Client: The target is a DUF4176 domain-containing protein from Coriobacteriaceae.

Target sequence: MIECPEFLPLGSVVRLRGSQKTMMVIGRALVMTKDDGSKEYYDYSFCLYPEGLIGDAVVYSNHDCIDEVLFEGYRNDDDAKALAEIAEILPKVTVPRANPQPNEEW

Starting binder: RLARIPMSFAQNLVPDASGDYFTVIGRALGEVRILLVPRAEVEGDDEGEDAVDRLLDRIEAVARRQLRRYLRRRARQ

Backbone model:
Amino acid sequence: MIECPEFLPLGSVVRLRGSQKTMMVIGRALVMTKDDGSKEYYDYSFCLYPEGLIGDAVVYSNHDCIDEVLFEGYRNDDDAKALAEIAEILPKVTVPRANPQPNEEW
Amino acid sequence: RLARIPMSFAQNLVPDASGDYFTVIGRALGEVRILLVPRAEVEGDDEGEDAVDRLLDRIEAVARRQLRRYLRRRARQ
């Protein structure tokens, strides 16, 4: 069971704990399947801000790793619908929430 | 016959905006592909506490087949 955070909209710009870099939210509520077939859940995927998505340089992390919200992105009815669907499914997910550490890949 | 290719996937938990597909990002051999998995191929009569996890596994399986097919076609060129 994954506890549903109060998700930021796509395009939100944040600073993650343990990093000086600003990041932009580009995805929400993701399951990663690793090479060995194991799965982990992440609240967010980010790219660097203002550099954008450079190749496939994507950072995955969770809501509790956000230290500061610098900009809240655009919200509309489609965003609200997506969040309602996410909130309905997360309690049913038994894939473990990933626990990225401050010293892990940035 | 292809050797076992390491693959990884990132998938959204909910369908795309059309409601017809799950979006999966697959990575293999230095490539990144957007894979669209039709809901009709993976949704069915799942019940029980691990129904969502089984759905996630079916989505991955379809995405894995799509990526393998793409890589086979690319290898012939």
């Amino acid at each position: 069971m994954i506890e549903c955070p109060e998700f930021l909209p796509l395009g939100s710009v944040v600073r993650l704990r343990g990093s000086q870099k600003t990041m932009m939210v580009i995805g929400r509520a993701l399951v990663m399947t690793k090479d060995d077939g194991s799965k982990e859940y992440y609240d967010y995927s980010f790219c660097l801000y203002p550099e954008g998505l450079i190749g496939d340089a994507v950072v995955y992390s969770n809501h509790d790793c956000i230290d500061e919200v610098l900009f809240e992105g655009y919200r509309n009815d489609d965003d609200a619908k997506a969040l309602a669907e996410i909130a309905e499914i997360l309690p049913k997910v038994t894939v473990p929430r990933a626990n990225p550490q401050p010293n892990e890949e940035w | 016959r292809l050797a076992r290719i390491p693959m990884s996937f990132a998938q959204n938990l909910v369908p795309d905006a059309s409601g017809d597909y799950f979006t999966v990002i697959g990575r293999a051999l230095g490539e990144v592909r957007i894979l669209l998995v039709p809901r009709a191929e993976v949704e069915g009569d799942d019940e029980g506490e691990d129904a969502v996890d089984r759905l996630l596994d079916r989505i991955e399986a379809v995405a894995r087949r799509q990526l393998r097919r793409y890589l086979r076609r690319r290898a012939r060129q």

Consultant: The structures and binding effects we discuss are plausible, but all are computed rather than measured.

Client: The first mutant carries Met7Ile and Arg27Lys. Binder Met7, in a loop, grazes target Thr33, Lys34 and Asp35, while Arg27, on the binder's second strand, forms a salt bridge with target Asp56. What happens?

Consultant: It ranks lower, so the starting binder remains the working design. No reliable binding arrangement emerges, leaving no new contacts to interpret. Lysine keeps the charge but may lack the reach of arginine, though either edit could be responsible.

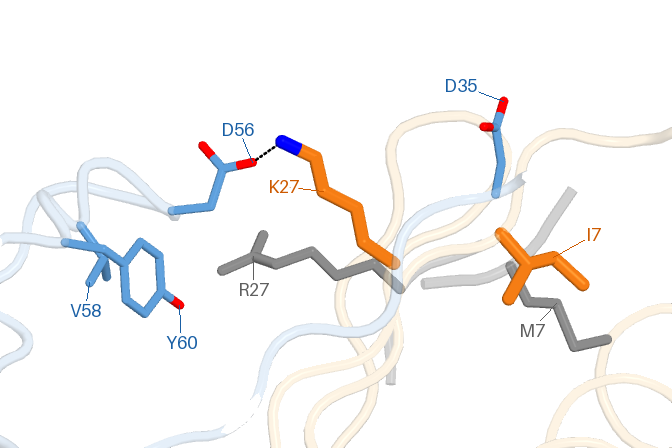
Arg27Lys and Met7Ile near target Asp35, Asp56 and Tyr60, with old side chains gray, new ones orange and target residues blue. Only one of the repeated predictions is pictured each time, with dashes for its possible hydrogen bonds; the discussion ignores those that don't recur across predictions.

Client: What about Gln11Asn? Binder Gln11, on the first strand, lies against target Val31 and shares a backbone hydrogen bond with it.

Consultant: This edit is predicted to be deleterious, and the binder's placement becomes uncertain. Asparagine generally suits strands less well than glutamine, so it may unsettle the pairing between binder and target strands.

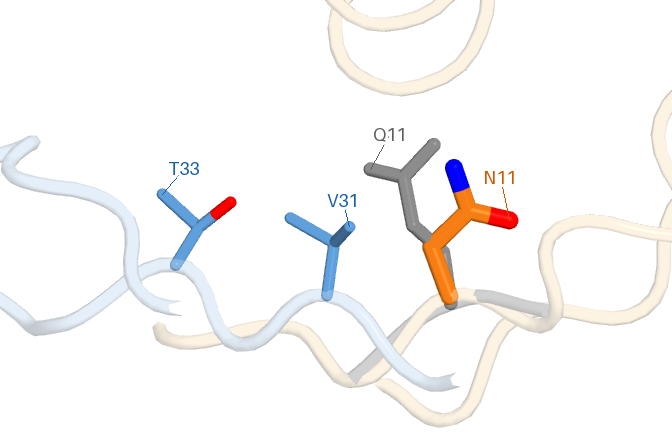
Gln11Asn beside target Val31 and Thr33.

Client: In the binder's helix, Val52 contacts target Ile89 and Lys92. How does Val52Ala fare?

Consultant: It ranks below the working design. Alanine keeps target Lys92 but loses Ile89, although binder Leu13 picks up target Leu90. A lone methyl group probably fills the space between the helices less well.

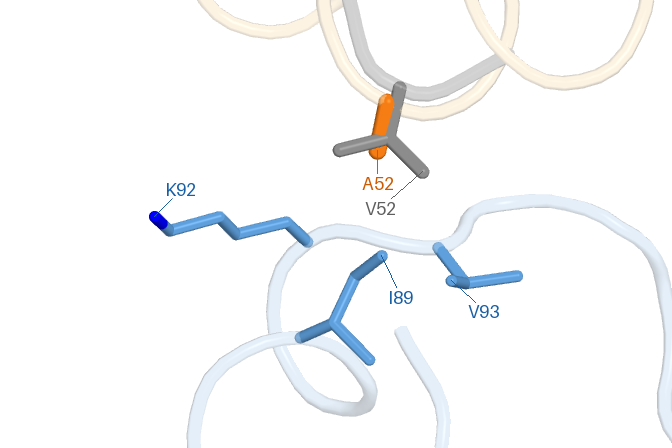
Val52Ala facing target Ile89, Lys92 and Val93.

Client: And Val14Arg? This binder loop valine rests against Glu85 and Ile86 on the target's helix.

Consultant: The prediction is deleterious, with no dependable model of the complex. Although target Glu85 offers an opposite charge, a compact nonpolar side chain may fit this spot better than a long charged one.

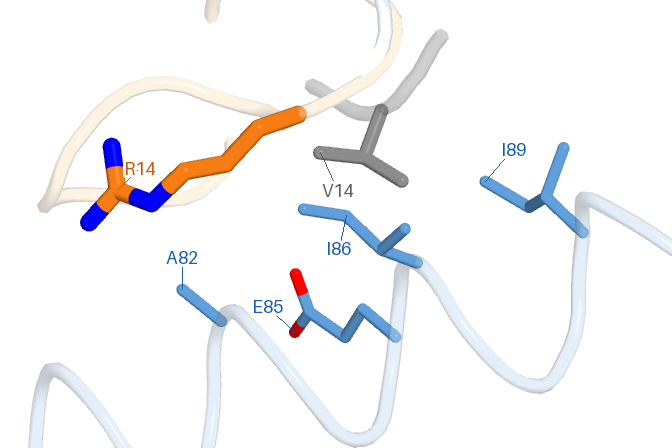
Val14Arg near target Glu85, Ile86 and Ile89.

Client: Ser8Thr and Gln11Val come together on the binder's first strand, where Ser8 touches target Lys34 and Gln11 pairs with target Val31. What is the result?

Consultant: The mutant ranks higher and becomes the working design. Thr8 still meets target Lys34, and Val11 keeps the backbone bond to target Val31, which binder Leu56 now contacts too. Binder Phe9 loses its packing against target Thr33, and binder Asp53 loses part of its contact with target Thr94. Both new residues are beta-branched and favor strands, so they may steady the pairing, but neither can be credited alone.

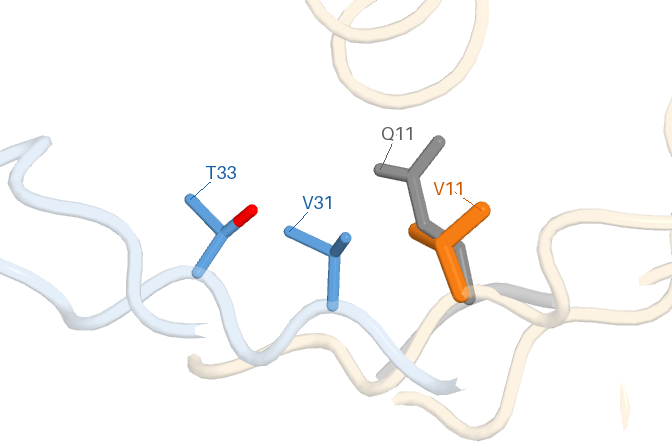
Gln11Val beside target Val31 and Thr33.

Client: How about Leu56Ala with Glu60His in the binder's helix? Leu56 touches target Val31, while Glu60 touches target Thr33 and forms a salt bridge with target Lys39.

Consultant: Together they are predicted to be neutral, and neither is kept. Ala56 hardly reaches target Val31, and His60 retains the Thr33 contact without the salt bridge. Those lost interactions may matter little here, or the edits may offset each other.

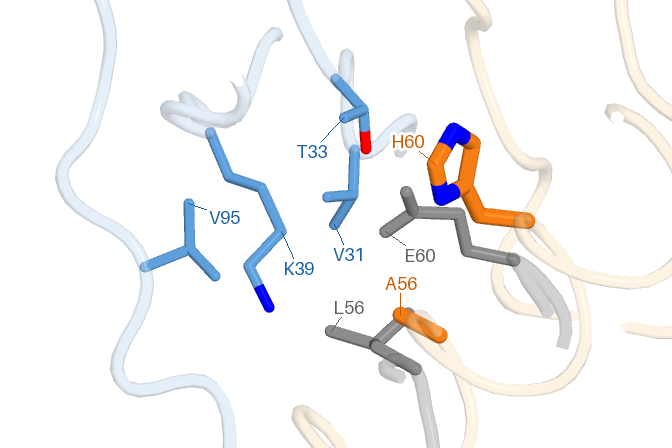
Leu56Ala and Glu60His opposite target Val31, Thr33 and Lys39.

Client: Take Val14Tyr with Glu60Leu. Binder Val14 still contacts target Glu85 and Ile86, and binder Glu60 contacts target Thr33 and Lys39.

Consultant: This mutant ranks far lower and cannot be placed on the target with confidence. Given the arginine result, I suspect tyrosine is too bulky for position 14, but Glu60Leu may contribute.

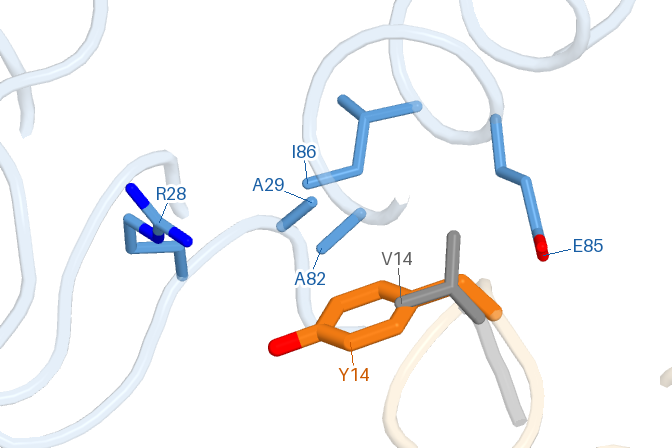
Val14Tyr among target Ala29, Ala82, Glu85 and Ile86.

Client: What does Ile25Thr do? Ile25, on the binder's second strand, has no consistent contact with the target.

Consultant: It is predicted to be strongly beneficial and joins the working design. Threonine makes no lasting target contact either, so its contacts do not explain the gain. An effect on how the binder's sheet folds or sits is possible, but speculative.

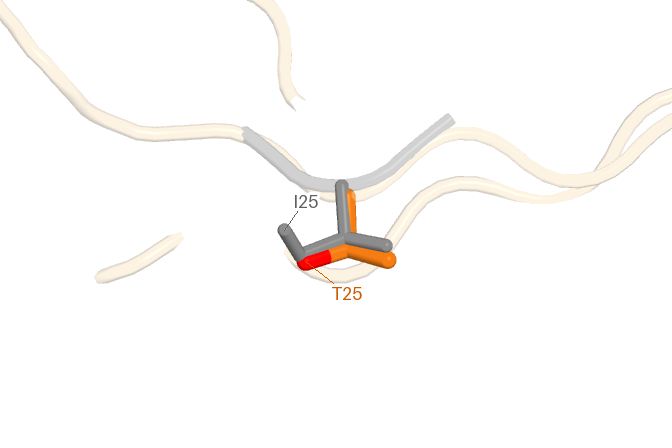
Ile25Thr, with no target residue close enough to be drawn.

Client: Next comes Pro6Ile with Ala10Ser. Binder Pro6, in a loop, touches target Asp35, and Ala10, on the binder's first strand, now lies against target Tyr60.

Consultant: The pair ranks lower. Ile6 only brushes target Asp35, while Ser10 stays against Tyr60. Losing proline's rigidity could loosen the loop, or serine's hydroxyl could be unwelcome beside the aromatic ring.

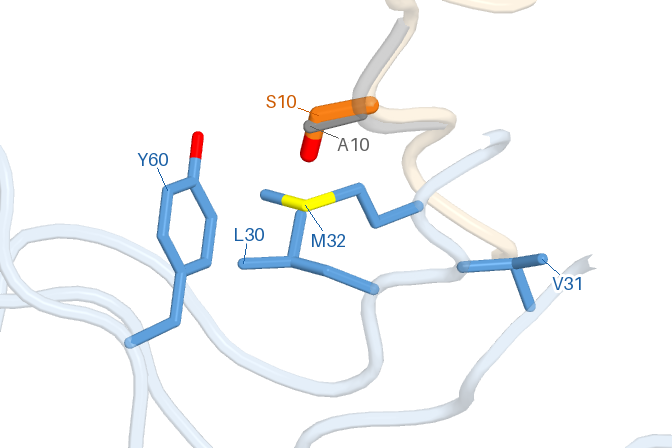
Ala10Ser near target Leu30, Met32 and Tyr60.

Client: And Asp53Leu with Arg68Leu, both in the binder's helix? Asp53 hydrogen-bonds to target Thr94, and Arg68 has no regular target partner.

Consultant: The ranking is essentially unchanged, so the working design stays. Leu53 trades the hydrogen bond for packing against target Lys39, with which binder Glu60 regains a salt bridge missing from the working design. Leu68 remains out of contact. The gains and losses may simply balance.

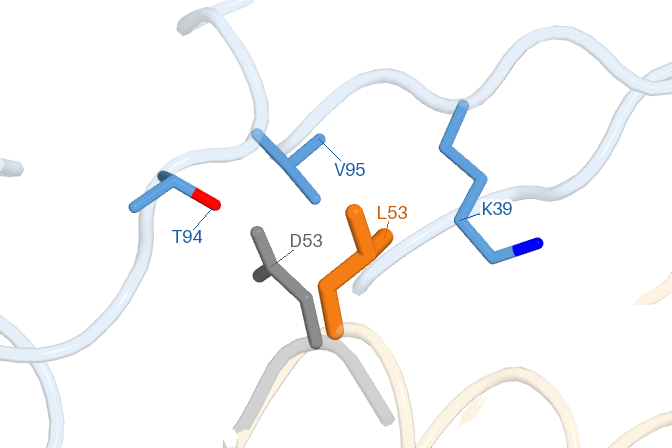
Asp53Leu near target Lys39, Thr94 and Val95.

Client: What about Leu13Trp with Val14Lys? Binder Leu13, in a loop, bonds to the backbone of target Ala29 and nestles among Ala29, Val31, Tyr41 and Ile89. Its neighbor Val14 meets target Glu85 and Ile86.

Consultant: They are predicted to be strongly deleterious. Trp13 reaches target Val93 but loses Tyr41 and the backbone bond, while Lys14 exchanges target Ile86 for Ala82. The large ring may push the loop out of position, and lysine may be a poor substitute for a nonpolar contact. Their effects cannot be separated here.

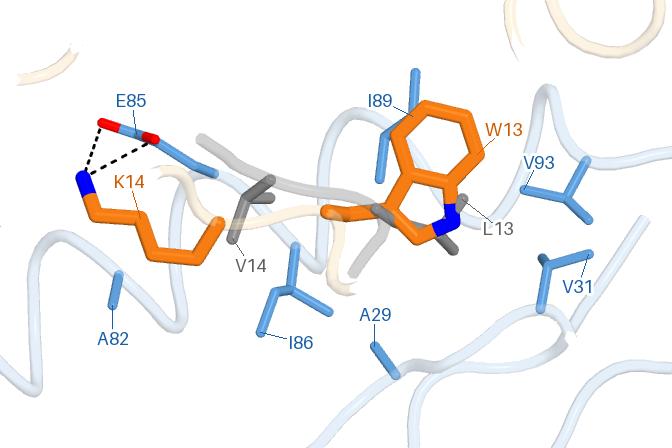
Leu13Trp and Val14Lys among target Ala29, Val31, Glu85 and Ile89.

Client: Suppose Asp53Ser accompanies Leu56Ala. Binder Asp53 bonds to target Thr94, and binder Leu56 leans on target Val31.

Consultant: That combination ranks much lower. Both short side chains scarcely reach the target. Binder Phe9 loses its backbone bond to target Thr33, and binder Thr8 and Glu60 lose contacts, while binder Gly30 gains a backbone bond to target Asp56. Each position changed in an earlier neutral mutant, so trimming both together may remove enough support to let the binder shift.

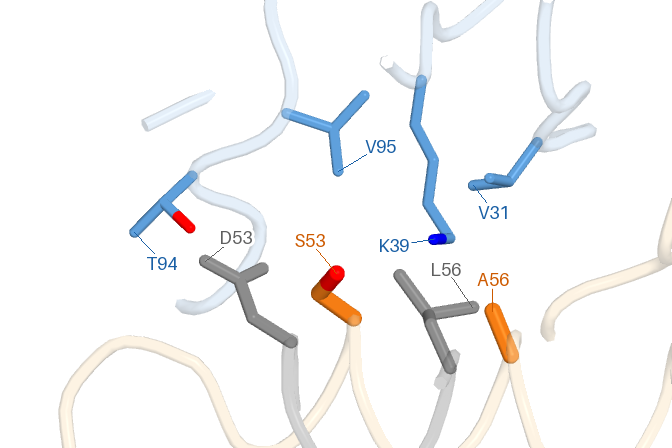
Asp53Ser and Leu56Ala opposite target Val31, Lys39 and Thr94.

Client: How does Ala10Asp fare, where binder Ala10 touches target Tyr60?

Consultant: It ranks lower. Asp10 keeps the contact and even adds a hydrogen bond to target Tyr60. Partly burying a charge probably costs more than that bond returns, which would fit a preference for a nonpolar residue here.

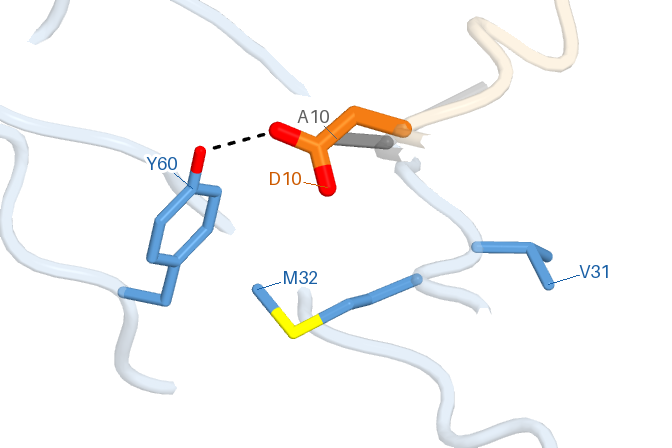
Ala10Asp beside target Val31, Met32 and Tyr60.

Client: Now Val32Met with Glu60Val. Val32, on the binder's third strand, contacts target Asp56, and binder Glu60 contacts target Thr33.

Consultant: The pair is predicted to be beneficial, and both edits enter the working design. Binder Met32 reaches target Leu53 as well as Asp56, and Val60 keeps target Thr33. Binder Asp53 swaps target Thr94 for a salt bridge with Lys39, which binder Leu56 also touches, and binder Ala10 meets target Met32. Methionine's longer nonpolar reach may help, though neither edit appears alone.

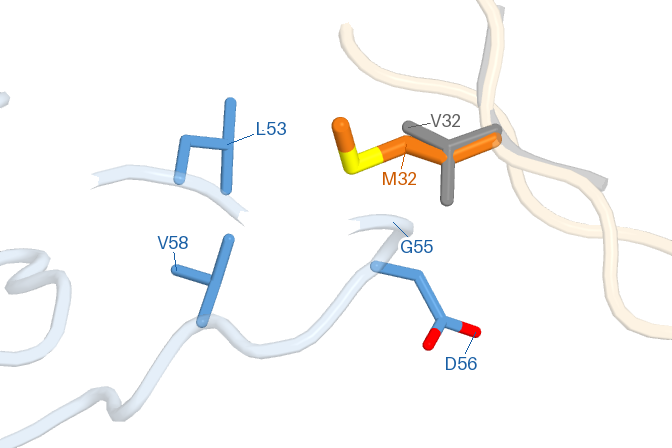
Val32Met near target Leu53, Asp56 and Val58.

Client: What of Thr8Ile with Leu56Ile? Binder Thr8 touches target Lys34, and binder Leu56 touches target Val31 and Lys39.

Consultant: This mutant ranks about level with the working design and is not adopted. Ile8 switches to target Met32, Ile56 keeps both partners, and binder Arg64 gains a salt bridge with target Asp35. Preserving beta-branching at position 8 and nonpolar bulk at 56 may explain the tolerance.

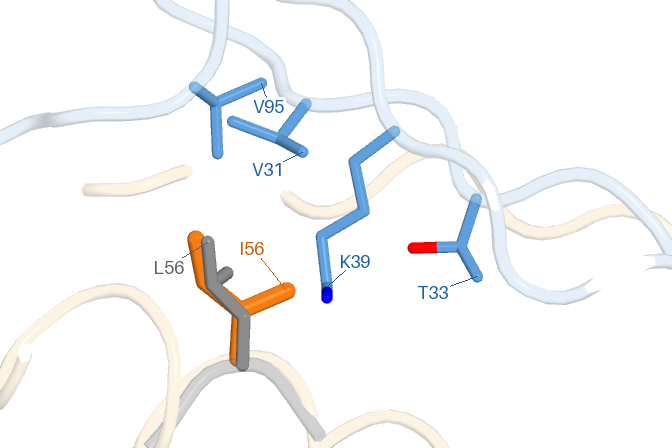
Leu56Ile facing target Val31, Thr33 and Lys39.

Client: And Arg27Leu with Val52Trp? Binder Arg27 now lies against target Tyr60 and hydrogen-bonds to it, while binder Val52 touches target Lys92.

Consultant: The predicted effect is deleterious. Leu27 loses target Tyr60 and only skims Asp56, whereas Trp52 contacts both target Ile89 and Lys92. Losing arginine's polar interaction may outweigh the added packing, or tryptophan may be too large.

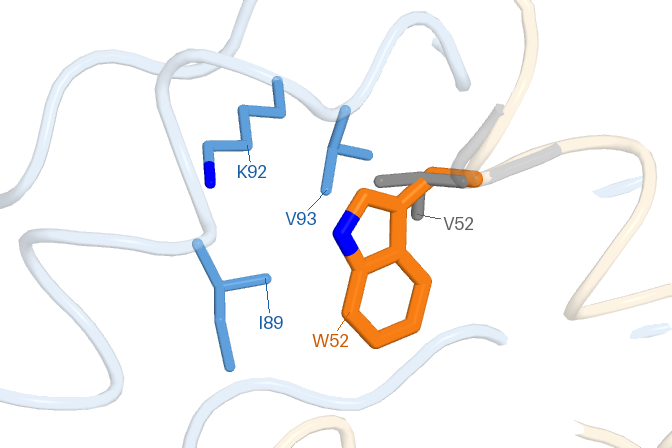
Val52Trp facing target Ile89, Lys92 and Val93.

Client: Consider Arg4Gln with Leu13Ala. Binder Arg4, in a loop, forms a salt bridge with target Asp35, and binder Leu13 sits among target Ala29, Val31, Tyr41 and Ile89.

Consultant: It ranks lower. Gln4 loses the salt bridge, and Ala13 keeps only target Ala29, including the backbone bond. Alanine probably underfills the hydrophobic patch that leucine covers, though the missing charge pair could also matter.

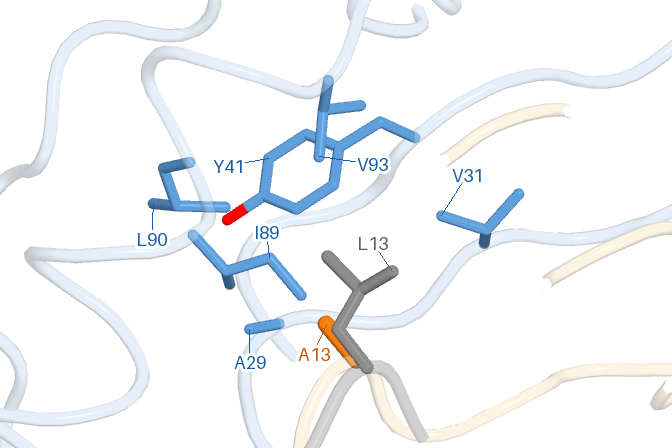
Leu13Ala among target Ala29, Val31, Tyr41 and Ile89.

Client: What happens with Gly30Asp? This binder loop glycine makes only glancing contact with target Asp56.

Consultant: It is predicted to be neutral and is not kept. Asp30 is similarly peripheral, so the two negative charges can probably avoid each other.

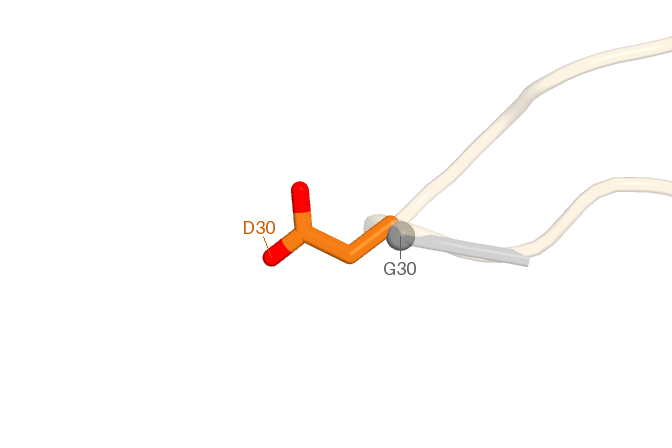
Gly30Asp, with no target residue near enough to be shown.

Client: Which design ranks highest overall?

Consultant: The one carrying Ser8Thr, Gln11Val, Ile25Thr, Val32Met and Glu60Val. It ranks far higher than the start, and its interface is predicted with confidence.

Its sequence is: RLARIPMTFAVNLVPDASGDYFTVTGRALGEMRILLVPRAEVEGDDEGEDAVDRLLDRIVAVARRQLRRYLRRRARQ

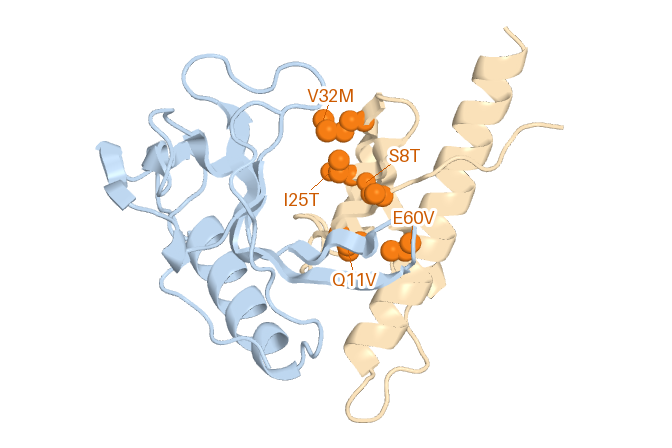
The final complex, with the target pale blue, the binder pale orange and side chains that differ from the start as orange spheres.

Client: So what does this target want from a binder?

Consultant: The predictions favor backbone pairing, with binder positions 7, 9, 11 and 13 bonding to target Asp35, Thr33, Val31 and Ala29, respectively. Beta-branched residues at binder positions 8 and 11 appear to support it. In the following loop, they favor leucine at 13 against target Val31, Tyr41 and Ile89, and compact valine at 14 against target Glu85 and Ile86.

Elsewhere, the preferred binder places Ala10 and Arg27 against target Tyr60, and methionine at 32 against target Leu53. Its helix offers moderate nonpolar side chains at 52, 56 and 60, with Asp53 and Asp57 pairing with target Lys39. Threonine at binder position 25 is strongly favored despite lacking a steady target contact.

The predictions argue against asparagine at binder position 11, aspartate at 10, alanine at 52, and long or bulky residues at 14. With less certainty, because the edits come in pairs, they also discourage resizing Leu13, replacing Arg27, or shortening positions 53 and 56 together.